The target is a MurR/RpiR family transcriptional regulator from Hyphomicrobiales.

Target sequence: MLIAKRELILPAKLETVARVMFAEPDYVAFENSASIARRCNVSTTTLSRLAPRLGFRSFKEMQNCFRNHILDRKAQRKPS

Starting minibinder: MPKLSKKELKRKAKRIFRSFRERIRANNEEEDEEEEELEELAKEMYEALQRLIDESPKFAQIMLRIFAHFSPLFLN

Predicted complex (target, then binder):
């Protein structure tokens, strides 16, 4: 029986999602799930399944966290 | 979840990043494009997280949790 070593390489889909989440939180915060899925080249189902794996109750809950951060940041950056 | 100071957040992020890189290297005897790309992704996430800790500790704590969850996903 072959006990294969686990591959370190995630499917390209998950790597792209991780990159967008950390590099482009504004996009994640304000775009709908279909647009985000398209940018990451994944399905909306993939995004829905990923959110619980990352510790959120849903994709929407995760997005709200991003949205609150961006709105707080903009309020701090506009000194007028 | 307990509220972590900026110093504690930076220390924890560094620990997770170092562990992640060590596991990538331990599981790959050859440096190839896929290993290099995964190491670069981990570095990008870590650097973004370091900036967030200074700018928005509340959000940084959330992103730190995401970073920690991604680490095992990369190794599975």
């Amino acid at each position: 029986m072959l006990i294969a070593k686990r591959e370190l390489i995630l499917p390209a889909k998950l790597e792209t999602v991780a990159r967008v989440m950390f590099a482009e939180p504004d996009y994640v915060a304000f775009e709908n799930s279909a647009s985000i899925a398209r940018r990451c080249n994944v399905s909306t189902t993939t995004l829905s399944r990923l959110a619980p794996r990352l510790g959120f109750r849903s994709f929407k809950e995760m997005q709200n966290c991003f949205r609150n951060h961006i709105l707080d940041r903009k309020a701090q950056r506009k000194p007028s | 979840m307990p509220k972590l100071s900026k110093k504690e957040l930076k220390r924890k992020a560094k620990r997770i990043f170092r562990s992640f890189r060590e596991r990538i290297r331990a599981n790959n005897e050859e440096e190839d494009e896929e290993e290099e790309e995964l190491e670069e992704l981990a570095k990008e996430m870590y650097e973004a997280l370091q900036r967030l800790i200074d700018e928005s500790p509340k959000f940084a704590q959330i992103m730190l949790r995401i970073f920690a969850h991604f680490s095992p996903l990369f190794l599975n």

All structures and effects described here are computed predictions, not experimental measurements.

## Positions 23, 41 and 74

Before I order a binder with phenylalanine in place of Arg23, arginine in place of Leu41 and methionine in place of Phe74, is it expected to bind worse than the parent, the best design so far?

Result: Yes, predicted binding suffers badly, and no reliable complex emerges. In the parent, still the starting design, Arg23 has no lasting target contact and Phe74 only grazes the surface. Leu41, in helix 2, rests against target Glu15 and Arg19, so an arginine there might repel Arg19, though no change is tested alone.

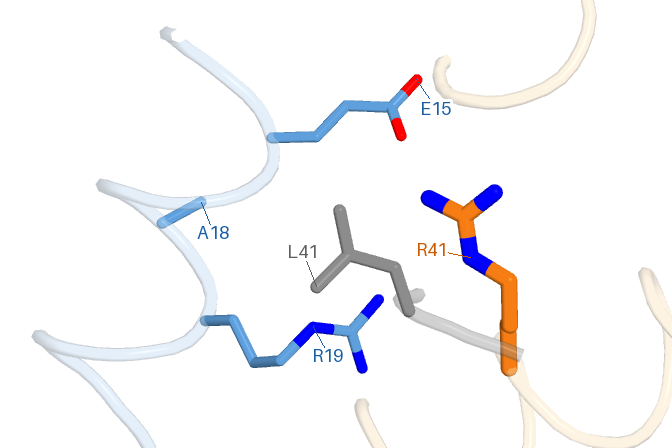
Arginine in place of Leu41, overlaid on the parent's pose near target Glu15, Ala18 and Arg19, with the old side chain gray, the new one orange and target residues blue. Dashes in these pictures mark polar contacts in a single prediction; some don't hold up in repeat predictions, and the text doesn't count them.

## Positions 41, 45 and 62

Are glutamate in place of Leu41, isoleucine in place of Met45 and threonine in place of Ile62 likely to harm binding?

Result: Yes, likely very harmful, with no dependable binding mode. Besides Leu41, the mutant gives up Met45 against target Phe22 and helix 3's Ile62 against target Phe56 and Cys65. Disturbing several nonpolar contacts at once may be too much.

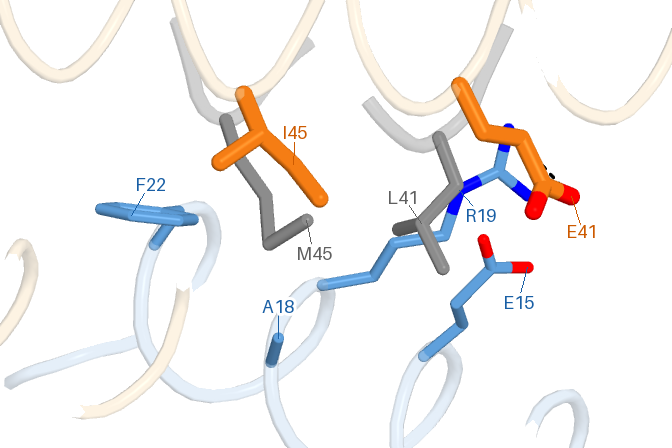
Glutamate in place of Leu41 and isoleucine in place of Met45, with target Glu15, Ala18, Arg19 and Phe22.

## Position 52

How does phenylalanine in place of Leu52 change predicted affinity?

Result: It probably raises it. Leu52, in helix 2, only brushes target His69, whereas phenylalanine settles against target Phe22 and Pro25. Binder Leu49 now reaches Phe22 too. The larger ring seems to cover nonpolar surface that leucine leaves open, and this mutant becomes the parent.

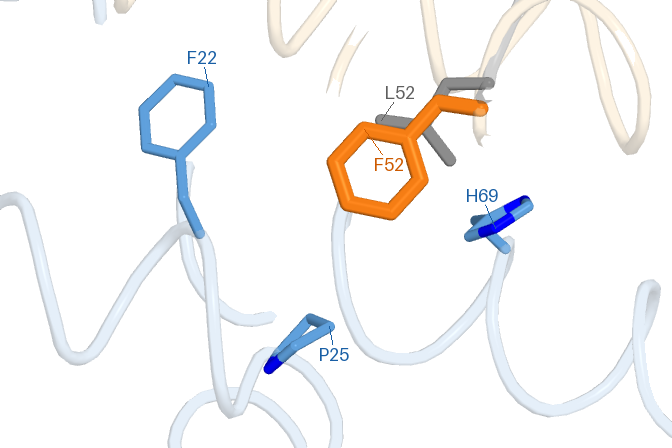
Phenylalanine in place of Leu52, with target Phe22, Pro25 and His69.

## Position 49

Would swapping the parent for a mutant with valine in place of Leu49 improve predicted binding?

Result: No, it is a lateral move, and the parent stays. Valine still meets target Phe22, so a smaller nonpolar side chain appears sufficient. A hydrogen bond from binder Ser56 to target His69 disappears at no evident cost.

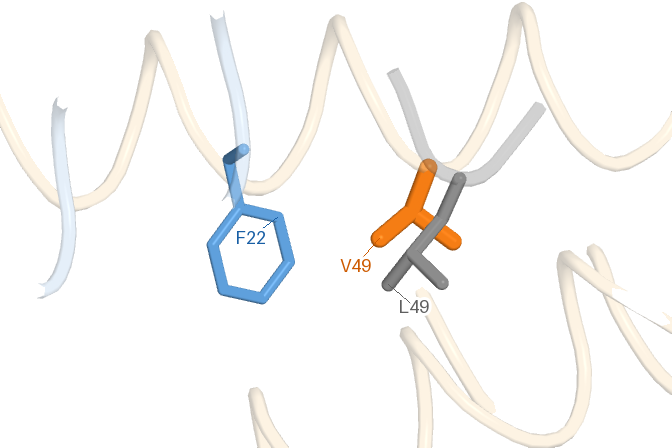
Valine in place of Leu49, with target Phe22.

## Positions 44, 45 and 74

Compared with the parent, how does a mutant bind with alanine in place of Glu44, phenylalanine in place of Met45 and leucine in place of Phe74?

Result: It is predicted to bind more weakly. Alanine cannot keep Glu44's salt bridge to target Arg19, and Leu74, in helix 3, retains target Glu15 but loses Leu14. Phe45 adds contact with Arg19 while keeping target Ala18 and Phe22, which apparently does not compensate.

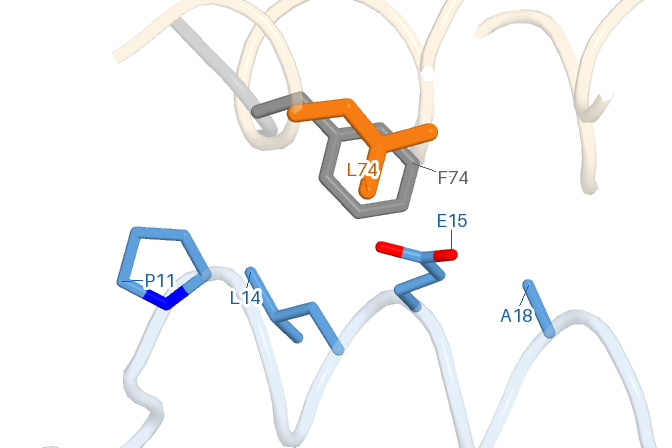
Leucine in place of Phe74, with target Pro11, Leu14, Glu15 and Ala18.

## Position 44

Relative to the parent, is a mutant with proline in place of Glu44 a tighter or a looser binder?

Result: Looser, by prediction. The salt bridge to target Arg19 goes, as does binder Leu38's contact with target Glu15. The lost charge pair is a plausible cause, but proline may also distort helix 2.

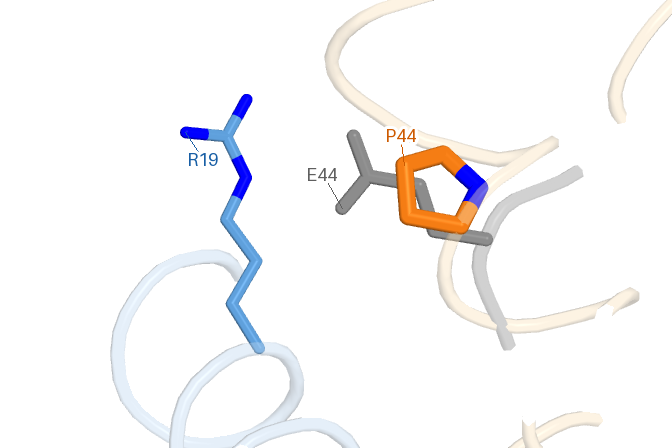
Proline in place of Glu44, with target Arg19.

## Positions 44, 56 and 63

Before I order aspartate in place of Glu44, aspartate in place of Ser56 and phenylalanine in place of Met63, do they hurt binding?

Result: Yes, predicted binding drops sharply, and the complex cannot be placed reliably. Aspartate keeps Glu44's charge but has less reach toward target Arg19. A rigid ring may also fit poorly where flexible Met63, in helix 3, meets target Phe22 and Phe66. These effects cannot be separated from the change at loop residue Ser56, the parent's link to target His69.

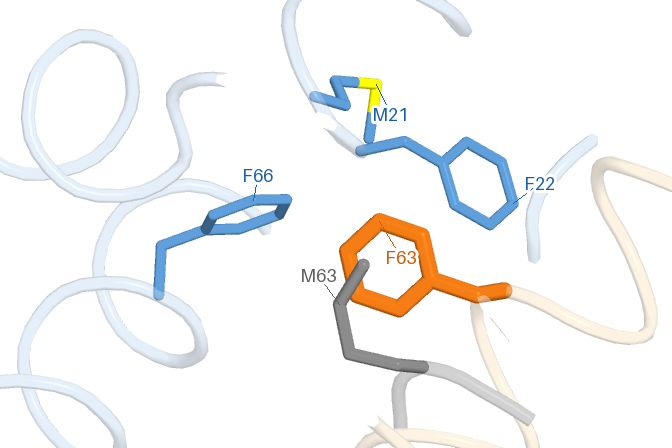
Phenylalanine in place of Met63, with target Met21, Phe22 and Phe66.

## Positions 44 and 63

Are isoleucine in place of Glu44 and tryptophan in place of Met63 likely to be harmful?

Result: Yes, a large loss of affinity is likely. Isoleucine only skims target Arg19, with no salt bridge. Tryptophan keeps target Phe22 and Phe66, adds Pro25 and hydrogen-bonds to target His69. Yet binder Phe59 loses Pro25 and binder Ile66 loses target Phe66, so the bulky ring may be displacing its neighbors.

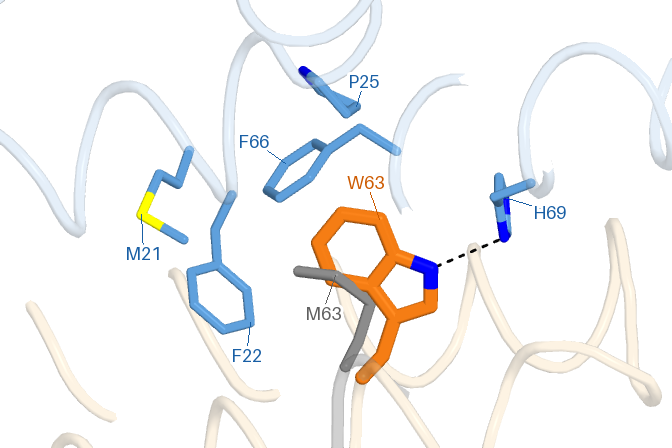
Tryptophan in place of Met63, with target Met21, Phe22, Pro25, Phe66 and His69.

## Positions 55 and 65

How do histidine in place of Glu55 and glutamate in place of Arg65 change affinity?

Result: They probably lower it greatly. Glu55, in helix 2, lightly touches target Arg73, while Arg65, in helix 3, hydrogen-bonds to the backbone of target Gly55. Neither replacement holds a target contact. Glutamate cannot donate a hydrogen bond as arginine does, which may explain part of the loss.

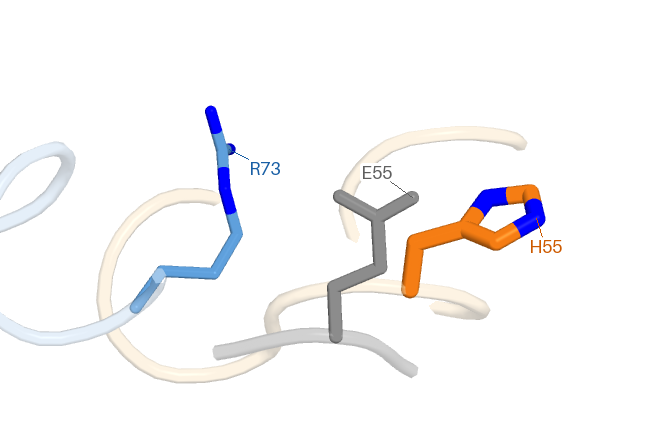
Histidine in place of Glu55, with target Arg73.

## Positions 44 and 70

Would moving to asparagine in place of Glu44 and valine in place of Phe70 improve on the parent?

Result: No, it is a predicted setback. Asparagine loses the salt bridge to target Arg19. Phe70, in helix 3, fills a nonpolar patch of target Ala18, Met21, Leu50 and Leu54, which valine trades for Leu14. Valine is probably too small, though either change could be responsible.

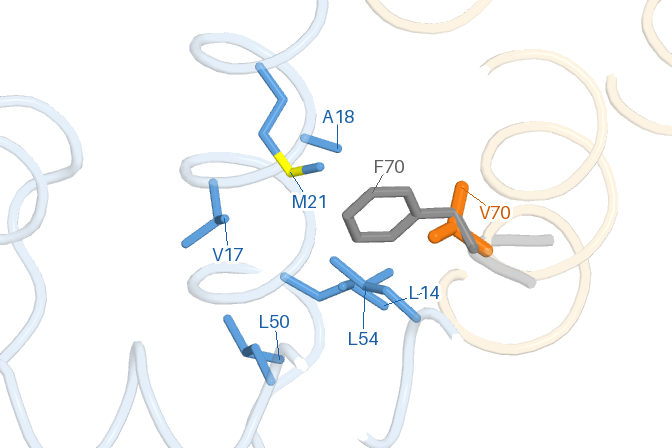
Valine in place of Phe70, with target Leu14, Val17, Ala18, Met21, Leu50 and Leu54.

## Positions 56, 62 and 66

How does a mutant with glutamine in place of Ser56, lysine in place of Ile62 and phenylalanine in place of Ile66 compare with the parent?

Result: It is expected to bind far more weakly, with no trustworthy docked structure. Ser56's hydrogen bond to target His69 is at stake, and lysine puts a charge where Ile62 meets target Phe56. Ile66, in helix 3, is already surrounded by target Met21, Phe22, Leu54, Phe56 and Phe66, so a larger ring may not fit.

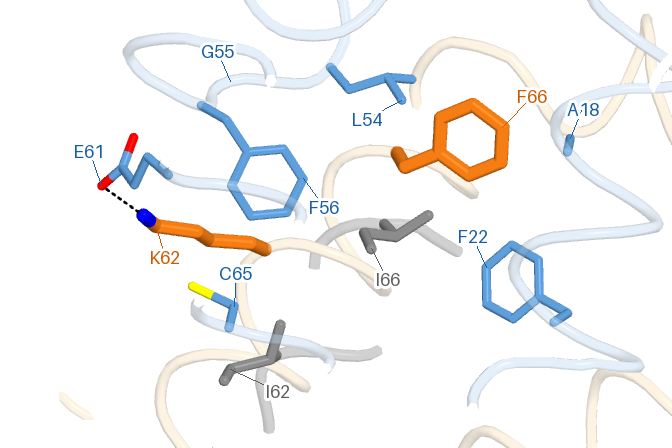
Phenylalanine in place of Ile66 and lysine in place of Ile62, with target Ala18, Phe22, Leu54, Gly55, Phe56, Glu61 and Cys65.

## Positions 66 and 69

With alanine in place of Ile66 and arginine in place of His69, is the binder tighter or looser than the parent?

Result: Tighter, as modelled, and this mutant becomes the parent. Alanine keeps only faint contact with target Phe22, Leu54 and Phe56, while arginine extends helix 3's reach from target Leu54 to Gly55. Binder Glu55 takes over from Ser56 in bonding to target His69, and binder Phe59 exchanges target Pro25 for Cys65. The helix may seat better with less bulk, but neither change can be credited alone.

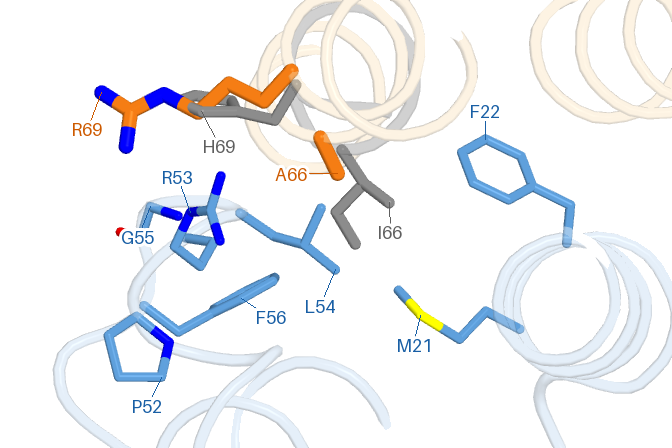
Alanine in place of Ile66 and arginine in place of His69, with target Met21, Phe22, Pro52, Arg53, Leu54, Gly55 and Phe56.

## Positions 37, 56 and 76

Before I order arginine in place of Glu37, aspartate in place of Ser56 and glutamine in place of Asn76, do they hurt binding?

Result: No, they are predicted to help, and all three pass into the new parent. Glu37, in helix 2, sits near the like-charged target Glu15, and arginine turns that into a salt bridge, a plausible source of the gain. Asp56 replaces binder Glu55 as the hydrogen-bond partner of target His69, despite lying near target Asp72. Its earlier appearance in a much weaker mutant therefore does not rule it out. Terminal Gln76 just grazes target Leu8.

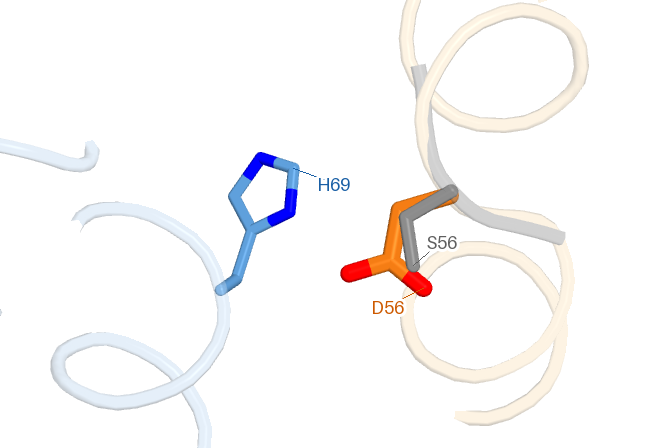
Aspartate in place of Ser56, with target His69.

## Positions 48 and 74

Are aspartate in place of Ala48 and methionine in place of Phe74 likely to harm binding?

Result: No, they are likely neutral, so the parent stays. Asp48, in helix 2, still touches target Phe22, although binder Leu49 no longer does. Methionine keeps target Leu14 and Glu15 while losing Ala18. Both positions seem to allow some variation.

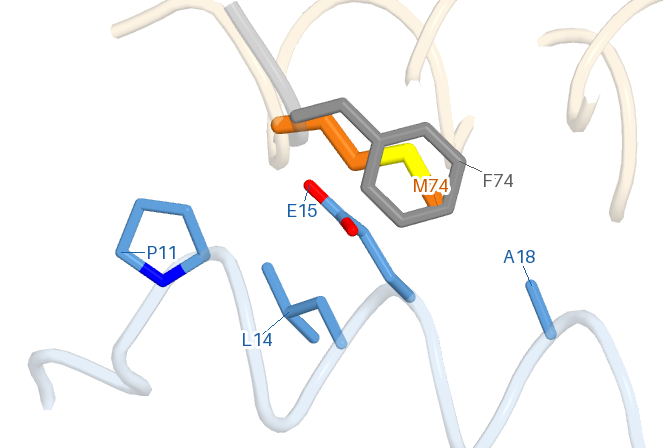
Methionine in place of Phe74, with target Pro11, Leu14, Glu15 and Ala18.

## Positions 44 and 59

How do glutamine in place of Glu44 and methionine in place of Phe59 change affinity?

Result: They probably lower it steeply. Glutamine reduces the salt bridge with target Arg19 to a hydrogen bond. Met59, in helix 3, keeps target Phe66 and gains Ile70 but loses target Cys65 and His69. Binder Leu49 and Phe52 also leave target Phe22, suggesting that the disturbance spreads.

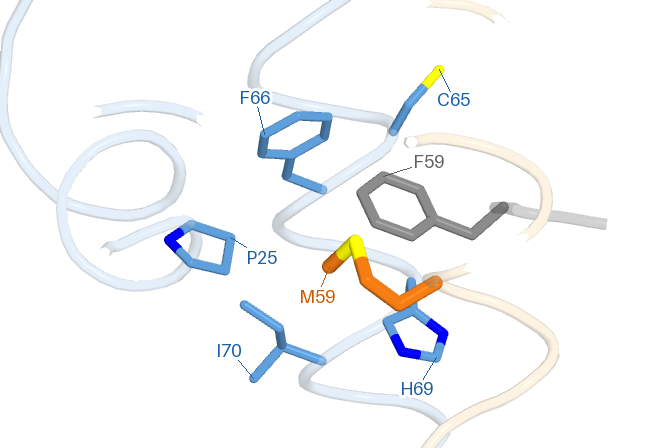
Methionine in place of Phe59, with target Pro25, Cys65, Phe66, His69 and Ile70.

## Positions 67 and 70

Would asparagine in place of Phe67 and tyrosine in place of Phe70 improve on the parent?

Result: No, they are a major predicted setback, leaving no credible bound arrangement. Phe67 lies against target Phe22, and Phe70 against target Ala18, Met21, Phe22, Leu50 and Leu54. Both changes bring polar groups to this greasy surface, where they may lack hydrogen-bond partners.

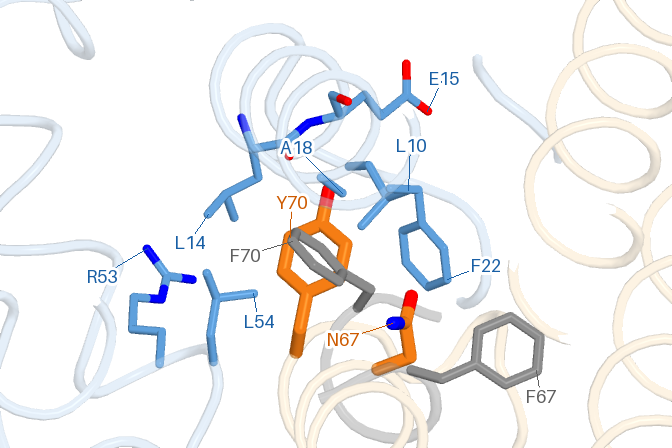
Tyrosine in place of Phe70 and asparagine in place of Phe67, with target Leu10, Leu14, Glu15, Ala18, Phe22, Arg53 and Leu54.

## The final design and the target's preferences

The best design carries Arg37, Phe52, Asp56, Ala66, Arg69 and Gln76. It is predicted to bind far better than the start, with a confidently modelled interface.

Final sequence: MPKLSKKELKRKAKRIFRSFRERIRANNEEEDEEEERLEELAKEMYEALQRFIDEDPKFAQIMLRAFARFSPLFLQ

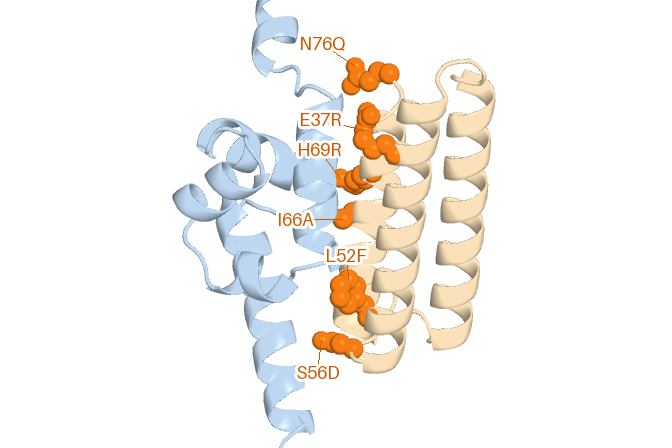
The whole final complex, with the target pale blue, the binder pale orange and the side chains that differ from the start as orange spheres.

The predictions favor nonpolar cover around target Phe22, supplied by binder Met45, Leu49, Phe52, Met63, Phe67 and Phe70. Phe70 also fills the patch by target Met21, Leu50 and Leu54, while binder Phe59 covers target Cys65, Phe66 and His69. Phenylalanine at binder position 52 is the only gain traced to a single change.

Around this core, they favor opposite charges: binder Arg37 for target Glu15 and binder Glu44 for target Arg19, with Leu41 lying against both target residues. Binder Arg65 and Arg69 hydrogen-bond to the backbone of target Gly55 and Arg53, and binder Asp56 to target His69. Alanine suffices at binder position 66 alongside Arg69, and positions 48, 49 and 74 have some latitude.

Every mutant that replaces Glu44 is predicted to bind worse. On evidence from combined changes, the predictions also argue against charge at binder position 41, polar side chains at 62 and 67, aromatic rings at 63 and 66, and replacing Phe59, Arg65 or Phe70.